Nanobody design against a Croceitalea heavy-metal-associated domain protein

The target was a heavy-metal-associated domain-containing protein from an unclassified Croceitalea, possibly just one domain of the full protein.

Target sequence: MRFKKNILPFIALLATISSFGQKQQTNLTTIEITISGMACQEGCADVINENIKNLTGVQNSEVSFEIGKAIVSYDSLIIPIDSIKQKIIATKVKNYNYVIEAIQTKQ

Starting nanobody (VHH, 123 residues): QVQLVETGGGLVQAGGSLRLSCAASGSTSSIYATGWFRQAPGKEREFVATISWNGGVIYYADSVKGRFTISRDNGKNMVYLQMHSLKPEDTAIYYCAARLRSEDKSRPREAYWGQGTQVTVSS

Predicted structure:
């Protein structure tokens, strides 16, 4: 008696998982930026703040001369941190030179 | 519900060029921005480039500025990443991602990711 091949299809263990684009809830990223070179709230810090808050992808920002820091909340899927940094450094108020000393991610 | 499919990855010699494509389907009218991200082995996923659908705003990572160009085709729900002057450091899985617009600022905005396409740059 000749056996014809009866190959059981073992597809059940190889079920293709169709991973359509993974849905991910978005969290804004909040950073604290230490800035040197500001001379006052109105002429430096407020100008820097206006420039940051108008960037597409930035949700909120506060810049304090007294503390020497900016707190920025942004959508890291839309805007990279480099663009926020670049905007601070490129802000022109007279001949002041703004320098980023540190960046810390907050929870 | 948005699906994103990347194509155009491959093996290329240093100094070469590739063009990645991201095809969006489903509820694409809700997309606010589409971008490219990449992840090398053992490293965190990093930003490459984004383009907004309604404002024409484009951002690039400093590491790719001047070498990569993001663009879109409004009629075909396509976003492209044209890559020139490729370096071994550009070797990574490249992901397309889309941010959906939110009508309610108190709710999380949805994001969708593709499955990725491998780019390998040999020296």
């Amino acid at each position: 008696m000749r056996f014809k091949k009866n190959i059981l299809p073992f597809i059940a263990l190889l079920a293709t998982i169709s991973s359509f684009g993974q849905k991910q809830q978005t969290n804004l990223t909040t950073i604290e930026i230490t800035i040197s070179g500001m001379a006052c709230q109105e002429g430096c810090a407020d100008v820097i703040n206006e420039n940051i808050k108008n960037l597409t992808g930035v949700q909120n920002s506060e810049v304090s001369f007294e503390i020497g820091k900016a707190i920025v909340s942004y959508d890291s899927l839309i805007i990279p941190i480099d663009s926020i940094k670049q905007k601070i450094i490129a802000t022109k108020v007279k001949n002041y030179n703004y320098v980023i000393e540190a960046i810390q991610t907050k929870q | 519900q948005v699906q994103l499919v990347e194509t155009g990855g491959g093996l290329v010699q240093a100094g070469g060029s590739l063009r990645l494509s991201c095809a969006a389907s489903g509820s694409t009218s809700s997309i606010y921005a589409t971008g490219w991200f990449r992840q090398a082995p053992g490293k965190e996923r990093e930003f490459v480039a984004t383009i907004s659908w309604n404002g024409g705003v484009i951002y690039y990572a400093d590491s790719v500025k001047g070498r990569f160009t993001i663009s879109r085709d409004n009629g075909k729900n396509m976003v492209y990443l044209q890559m020139h002057s490729l370096k071994p450091e550009d070797t990574a899985i490249y992901y397309c991602a889309a941010r959906l617009r939110s009508e309610d600022k108190s709710r999380p905005r949805e994001a969708y990711w593709g499955q990725g396409t491998q780019v390998t740059v040999s020296s």

The site combined an extended stretch of the target around Q22 to T26, a patch near T56, and a loop from D75 to P80 that led into a helix at D82 and S83. Numbering is sequential along each chain, so it follows no antibody scheme. Every structure and binding outcome here was computed rather than measured. Each trial made one or two swaps in the working design, meaning the best nanobody up to that point.

Trial 1. The R107Y variant's predicted affinity stayed about level with that of the starting design. In the binder's CDR3, arginine had made no consistent contact, whereas tyrosine reached target L28 and Q59. Touching more surface brought no clear benefit here, and the swap was not kept.

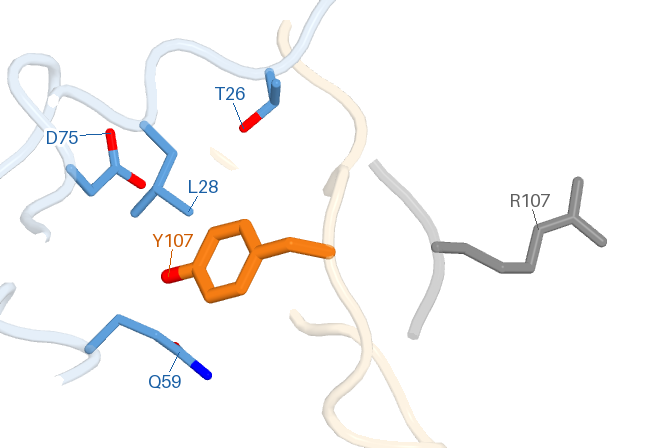
R107Y near target T26, L28, Q59 and D75, with the old side chain in gray, the new one in orange and target residues in blue. Each close-up shows one of several predicted models, with close polar atoms joined by dashes; the discussion ignores those that don't recur across predictions.

Trial 2. With Y59N in CDR2 and A97L in CDR3, the binder's modelled hold on the target was far weaker. Y59 had hydrogen-bonded to the target's T56 backbone and lain across T56, I78, I79, P80 and S83, while A97 touched target L77. The variant could not be placed reliably. Losing the broad ring or crowding L77 with leucine could each explain that, and both swaps were dropped.

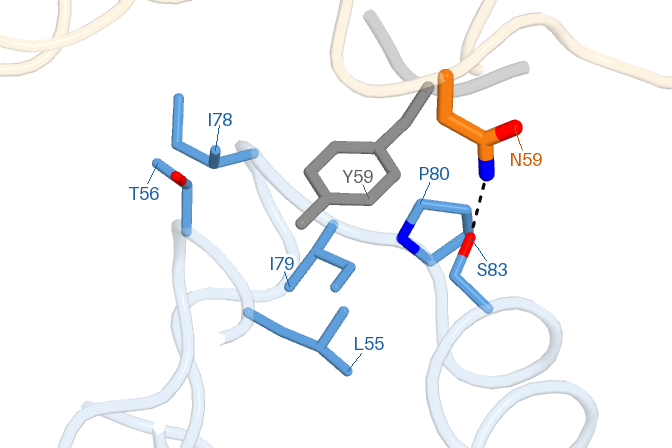
Y59N with target T56, I78, I79, P80 and S83.

Trial 3. Y32H in CDR1 together with Y59W was predicted to be a large setback. Binder Y32 had rested against target I78, which Y59 also touched, and no dependable binding mode emerged after the swaps. Histidine offers less hydrophobic surface, and tryptophan is bulkier than tyrosine and lacks its hydroxyl, so either might have been responsible. Neither was kept.

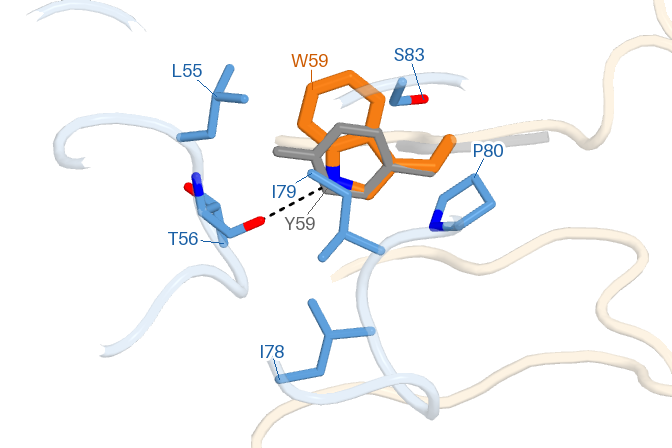
Y59W beside target T56, I78, I79, P80 and S83.

Trial 4. For this binder, A111G in CDR3 hindered predicted binding. Glycine preserved the main-chain hydrogen bond with target Q24. Elsewhere, binder P108 and Y112 picked up target T26 and Q22 respectively, while A97 lost target L77. Glycine's flexibility may have made this stretch costlier to hold against the target strand, so alanine stayed.

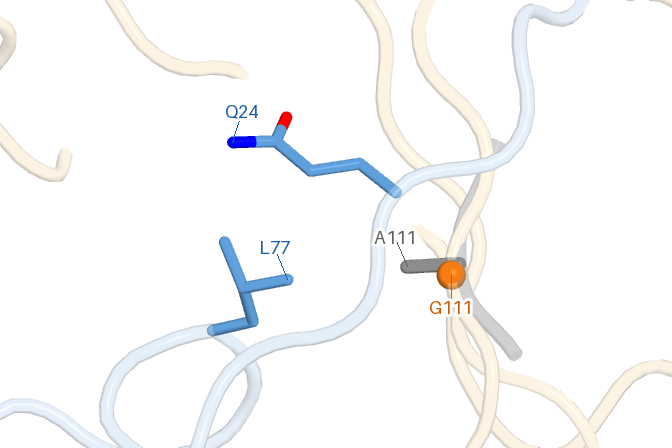
A111G with target Q24 and L77.

Trial 5. After R99K in CDR3, the binder was expected to bind more loosely. Like arginine, lysine formed a salt bridge with target D75, hydrogen-bonded to T26 and leaned on L77 and I78. Only the contact between binder A97 and target L77 disappeared, so the contacts explained little. The swap was discarded.

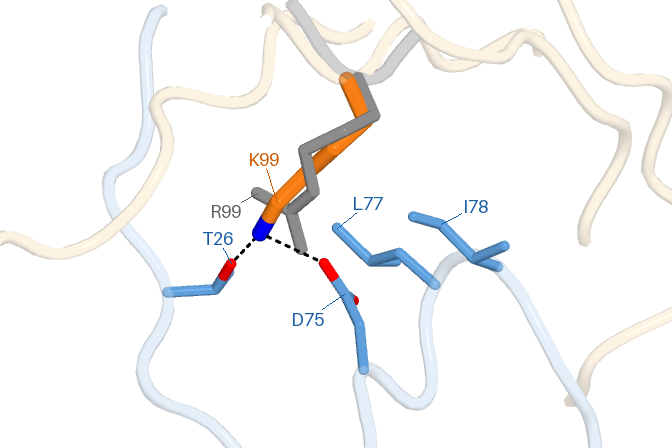
R99K among target T26, D75, L77 and I78.

Trial 6. The R99V variant's computed affinity rose above that of the working design. Valine gave up the salt bridge to target D75 and the hydrogen bond to T26, but sat against T26, L77 and I78. Binder W113 lost a hydrogen bond to target Q24, and A97 again lost L77, which argued against blaming that contact for earlier setbacks. A compact hydrophobic group plausibly suited this leucine and isoleucine surface better than a long, charged chain that must shed water and mobility. R99V was carried forward.

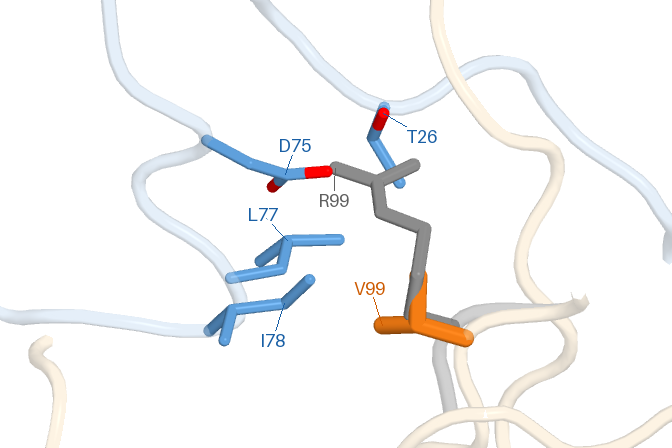
R99V among target T26, D75, L77 and I78.

Trial 7. In the R109L variant, the binder's predicted hold was weaker. This CDR3 arginine had hydrogen-bonded through its backbone to target T26, whereas leucine only grazed T26, D75 and I78. Leucine has the same backbone groups, so the new side chain may have shifted the loop out of alignment. R109 stayed.

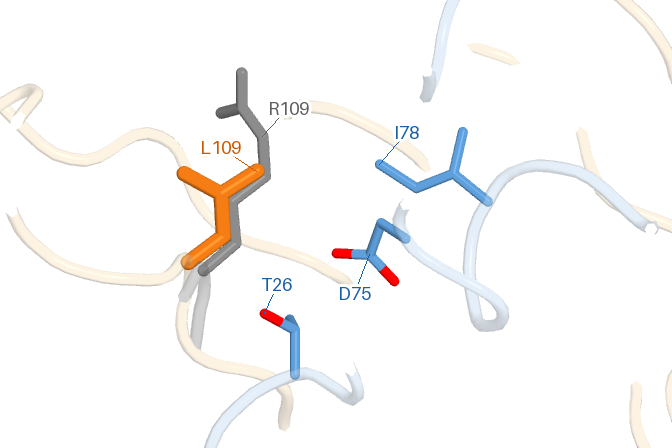
R109L near target T26, D75 and I78.

Trial 8. T50S in CDR2 was likely a wash, going by the prediction. Serine retained both the hydrogen bond to the target's I78 backbone and the close contact with that residue, suggesting that the shared hydroxyl mattered more than threonine's methyl. Binder A33 and F47 gained contact with target I78 and L77 respectively, to no clear benefit. T50 remained.

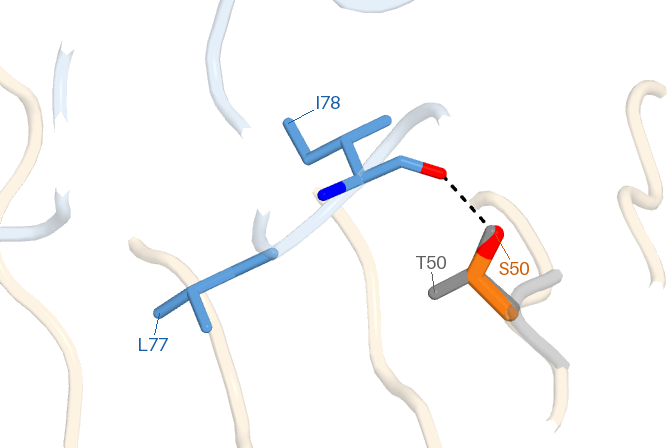
T50S beside target L77 and I78.

Trial 9. For this binder, S106T in CDR3 was modelled as binding-neutral. Serine and threonine both just brushed target Q59, so the added methyl apparently found little to engage. The working design was unchanged.

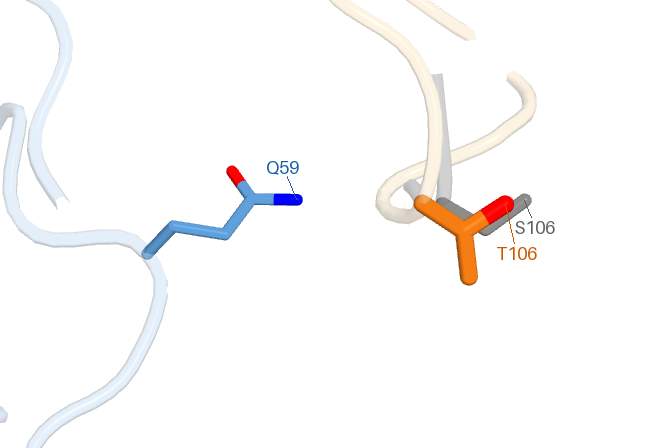
S106T near target Q59, with the old binder superimposed on the new pose.

Trial 10. After Y59L and the CDR3 swap Y112L, the binder was predicted to bind far more loosely. Y59 had spanned target T56 and the loop around I78, and Y112 had lain against target Q22 and K23. No trustworthy complex was obtained for the variant. Leucine is hydrophobic but supplies neither a flat ring nor a hydroxyl, which could have mattered at either position. Both tyrosines stayed.

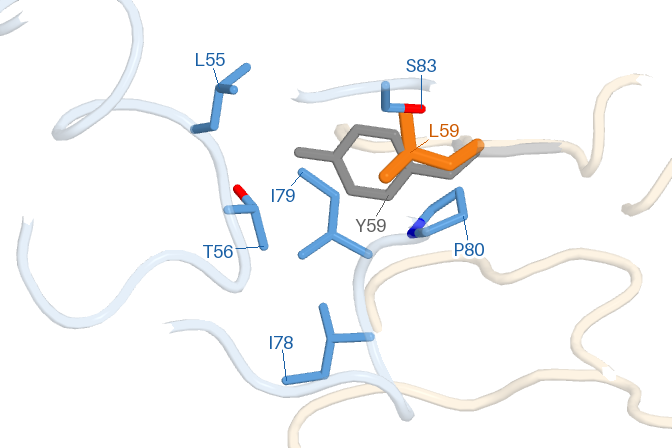
Y59L with target T56, I78, I79, P80 and S83, the variant superimposed on the earlier design's pose.

Trial 11. The S106A variant's expected affinity stayed level with the working design. Alanine lost serine's faint contact with target Q59. Taken with S106T, this suggested that the position contributed little to the interface, and serine was left in place.

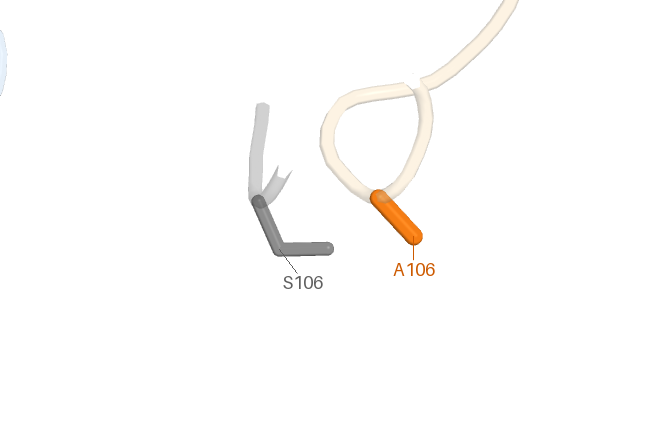
S106A with the old binder superimposed on the new pose and no target residue near enough to draw.

Trial 12. In the Y112H variant, the binder's computed hold was essentially unchanged. Tyrosine had touched target Q22 and K23, while histidine made no lasting contact. Those side-chain contacts therefore looked dispensable, pointing to Y59L as the likelier problem in trial 10. The swap was not adopted.

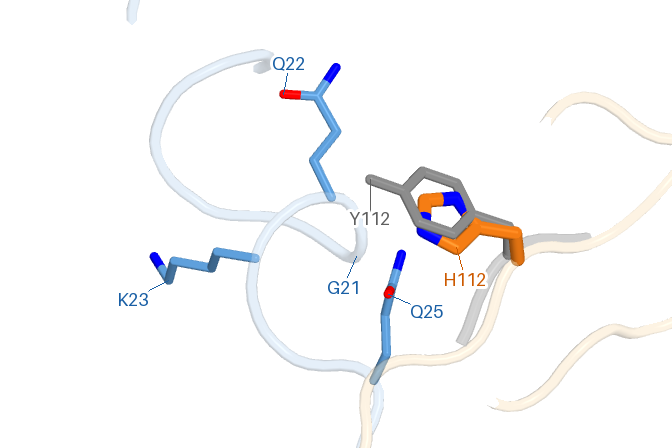
Y112H near target G21, Q22, K23 and Q25.

Trial 13. A33T in CDR1 was predicted to be an improvement. In the working design, alanine only skimmed target I78, whereas threonine settled against it. A backbone hydrogen bond also appeared between binder D62 and target D82. The larger, branched side chain probably filled a gap beside the isoleucine, and A33T joined R99V in the working design.

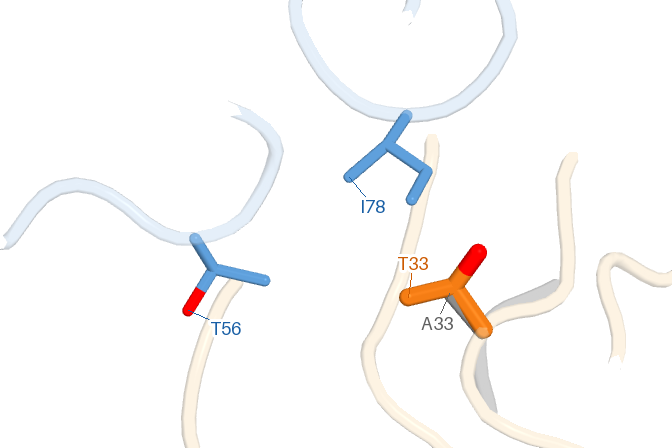
A33T with target T56 and I78.

Trial 14. After S52T in CDR2, the binder was expected to bind as before. Serine had no persistent partner, and threonine came only into glancing contact with target T56. That seemed too little to matter alone, and the swap was not retained from this trial.

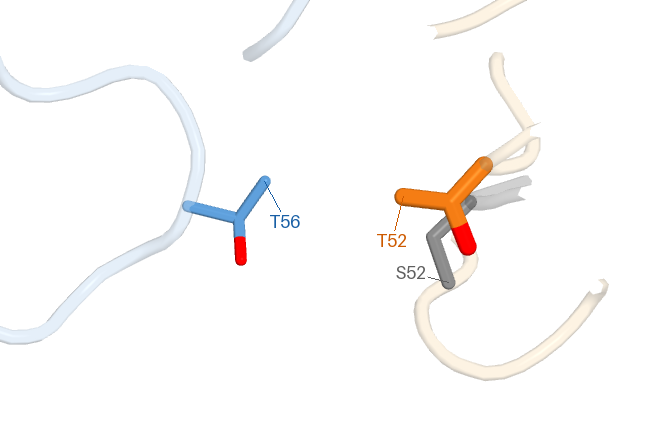
S52T near target T56.

Trial 15. With Y32F and Y59H, predicted affinity sank far below that of the working design. Binder Y32 had been touching target T56 and I78, next to the broad footprint of Y59, and the variant had no reliable placement. Phenylalanine keeps the six-membered ring, so the smaller, more polar histidine was the stronger suspect, though the effects were not separated. Both swaps were dropped.

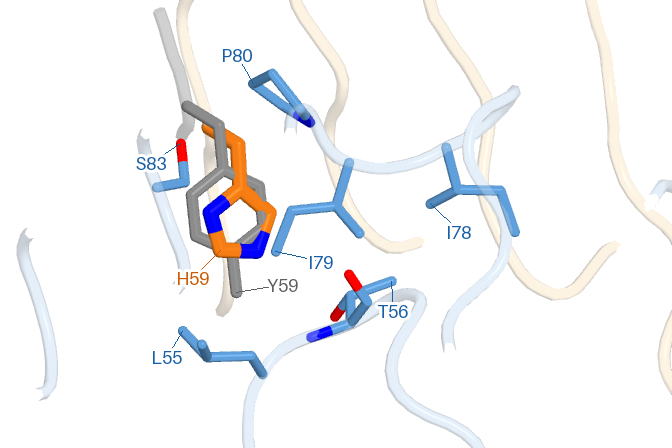
Y59H beside target T56, I78, I79, P80 and S83.

Trial 16. In the Y112V variant, the binder's modelled hold was about the same. By now tyrosine made only marginal contact with target Q22 and K23. Valine rested against K23, as did binder L100, but contact with a flexible lysine may be worth little. Y112 stayed.

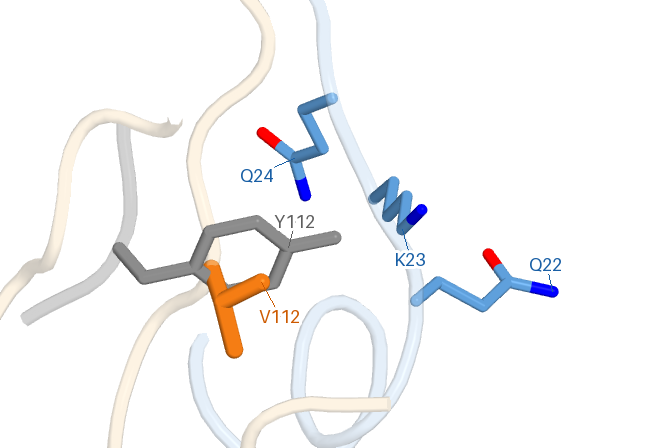
Y112V near target Q22, K23 and Q24.

Trial 17. S52T combined with R107Y was a predicted improvement. T52 again only grazed target T56. At binder position 107, arginine had brushed target Q59, while tyrosine lay across T26, N27, L28, Q59 and D75 and hydrogen-bonded to D75. Binder P108 also gained contact with target Q25. Since S52T alone had been neutral in this same design, the gain seemed to need the tyrosine, though T52 may have cooperated. R107Y had done little in trial 1, perhaps because R99 was then occupying D75. Both swaps were kept.

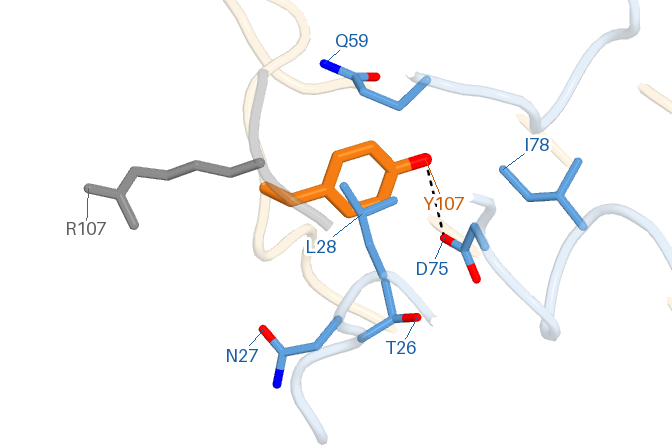
R107Y among target T26, N27, L28, Q59, D75 and I78.

The best design overall carried A33T, S52T, R99V and R107Y. It was predicted to bind far better than the starting nanobody, and its interface was modelled with confidence.

Final sequence: QVQLVETGGGLVQAGGSLRLSCAASGSTSSIYTTGWFRQAPGKEREFVATITWNGGVIYYADSVKGRFTISRDNGKNMVYLQMHSLKPEDTAIYYCAAVLRSEDKSYPREAYWGQGTQVTVSS

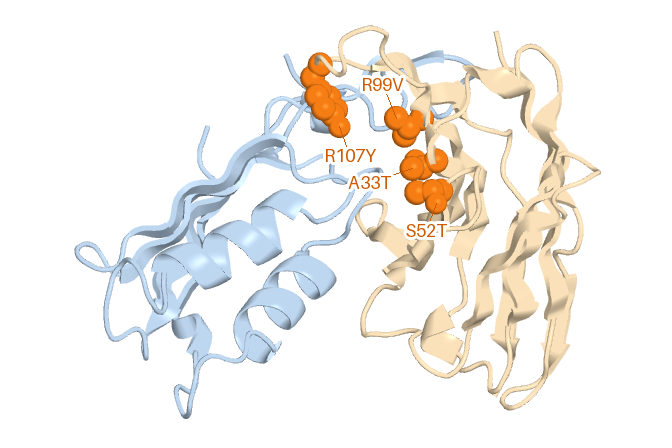
The whole final complex, with the target in pale blue, the binder in pale orange and side chains that differ from the start as orange spheres.

The predictions favored a binder that closely surrounded target L77 and I78. That meant compact, branched side chains at binder positions 33 and 99, supported by Y32 and the framework aromatics F37, F47 and W113. Position 50 reached the I78 backbone with either serine or threonine. Tyrosine at 59 bridged target T56 and the stretch from I78 to S83, and tyrosine at 107, alongside the other retained swaps, covered T26 to L28 and bonded to D75. Binder residues 109, 111 and 113 paired through their backbones with target T26, Q24 and Q22, while E110 formed a salt bridge with target K23.

The predictions disfavored long, positively charged side chains at binder position 99, leucine at 109 and glycine at 111. Every variant that replaced Y59 fared far worse, so that tyrosine looked worth preserving, although each of those variants also carried a second swap. Positions 106 and 112 tolerated the single swaps tried but offered no predicted gain.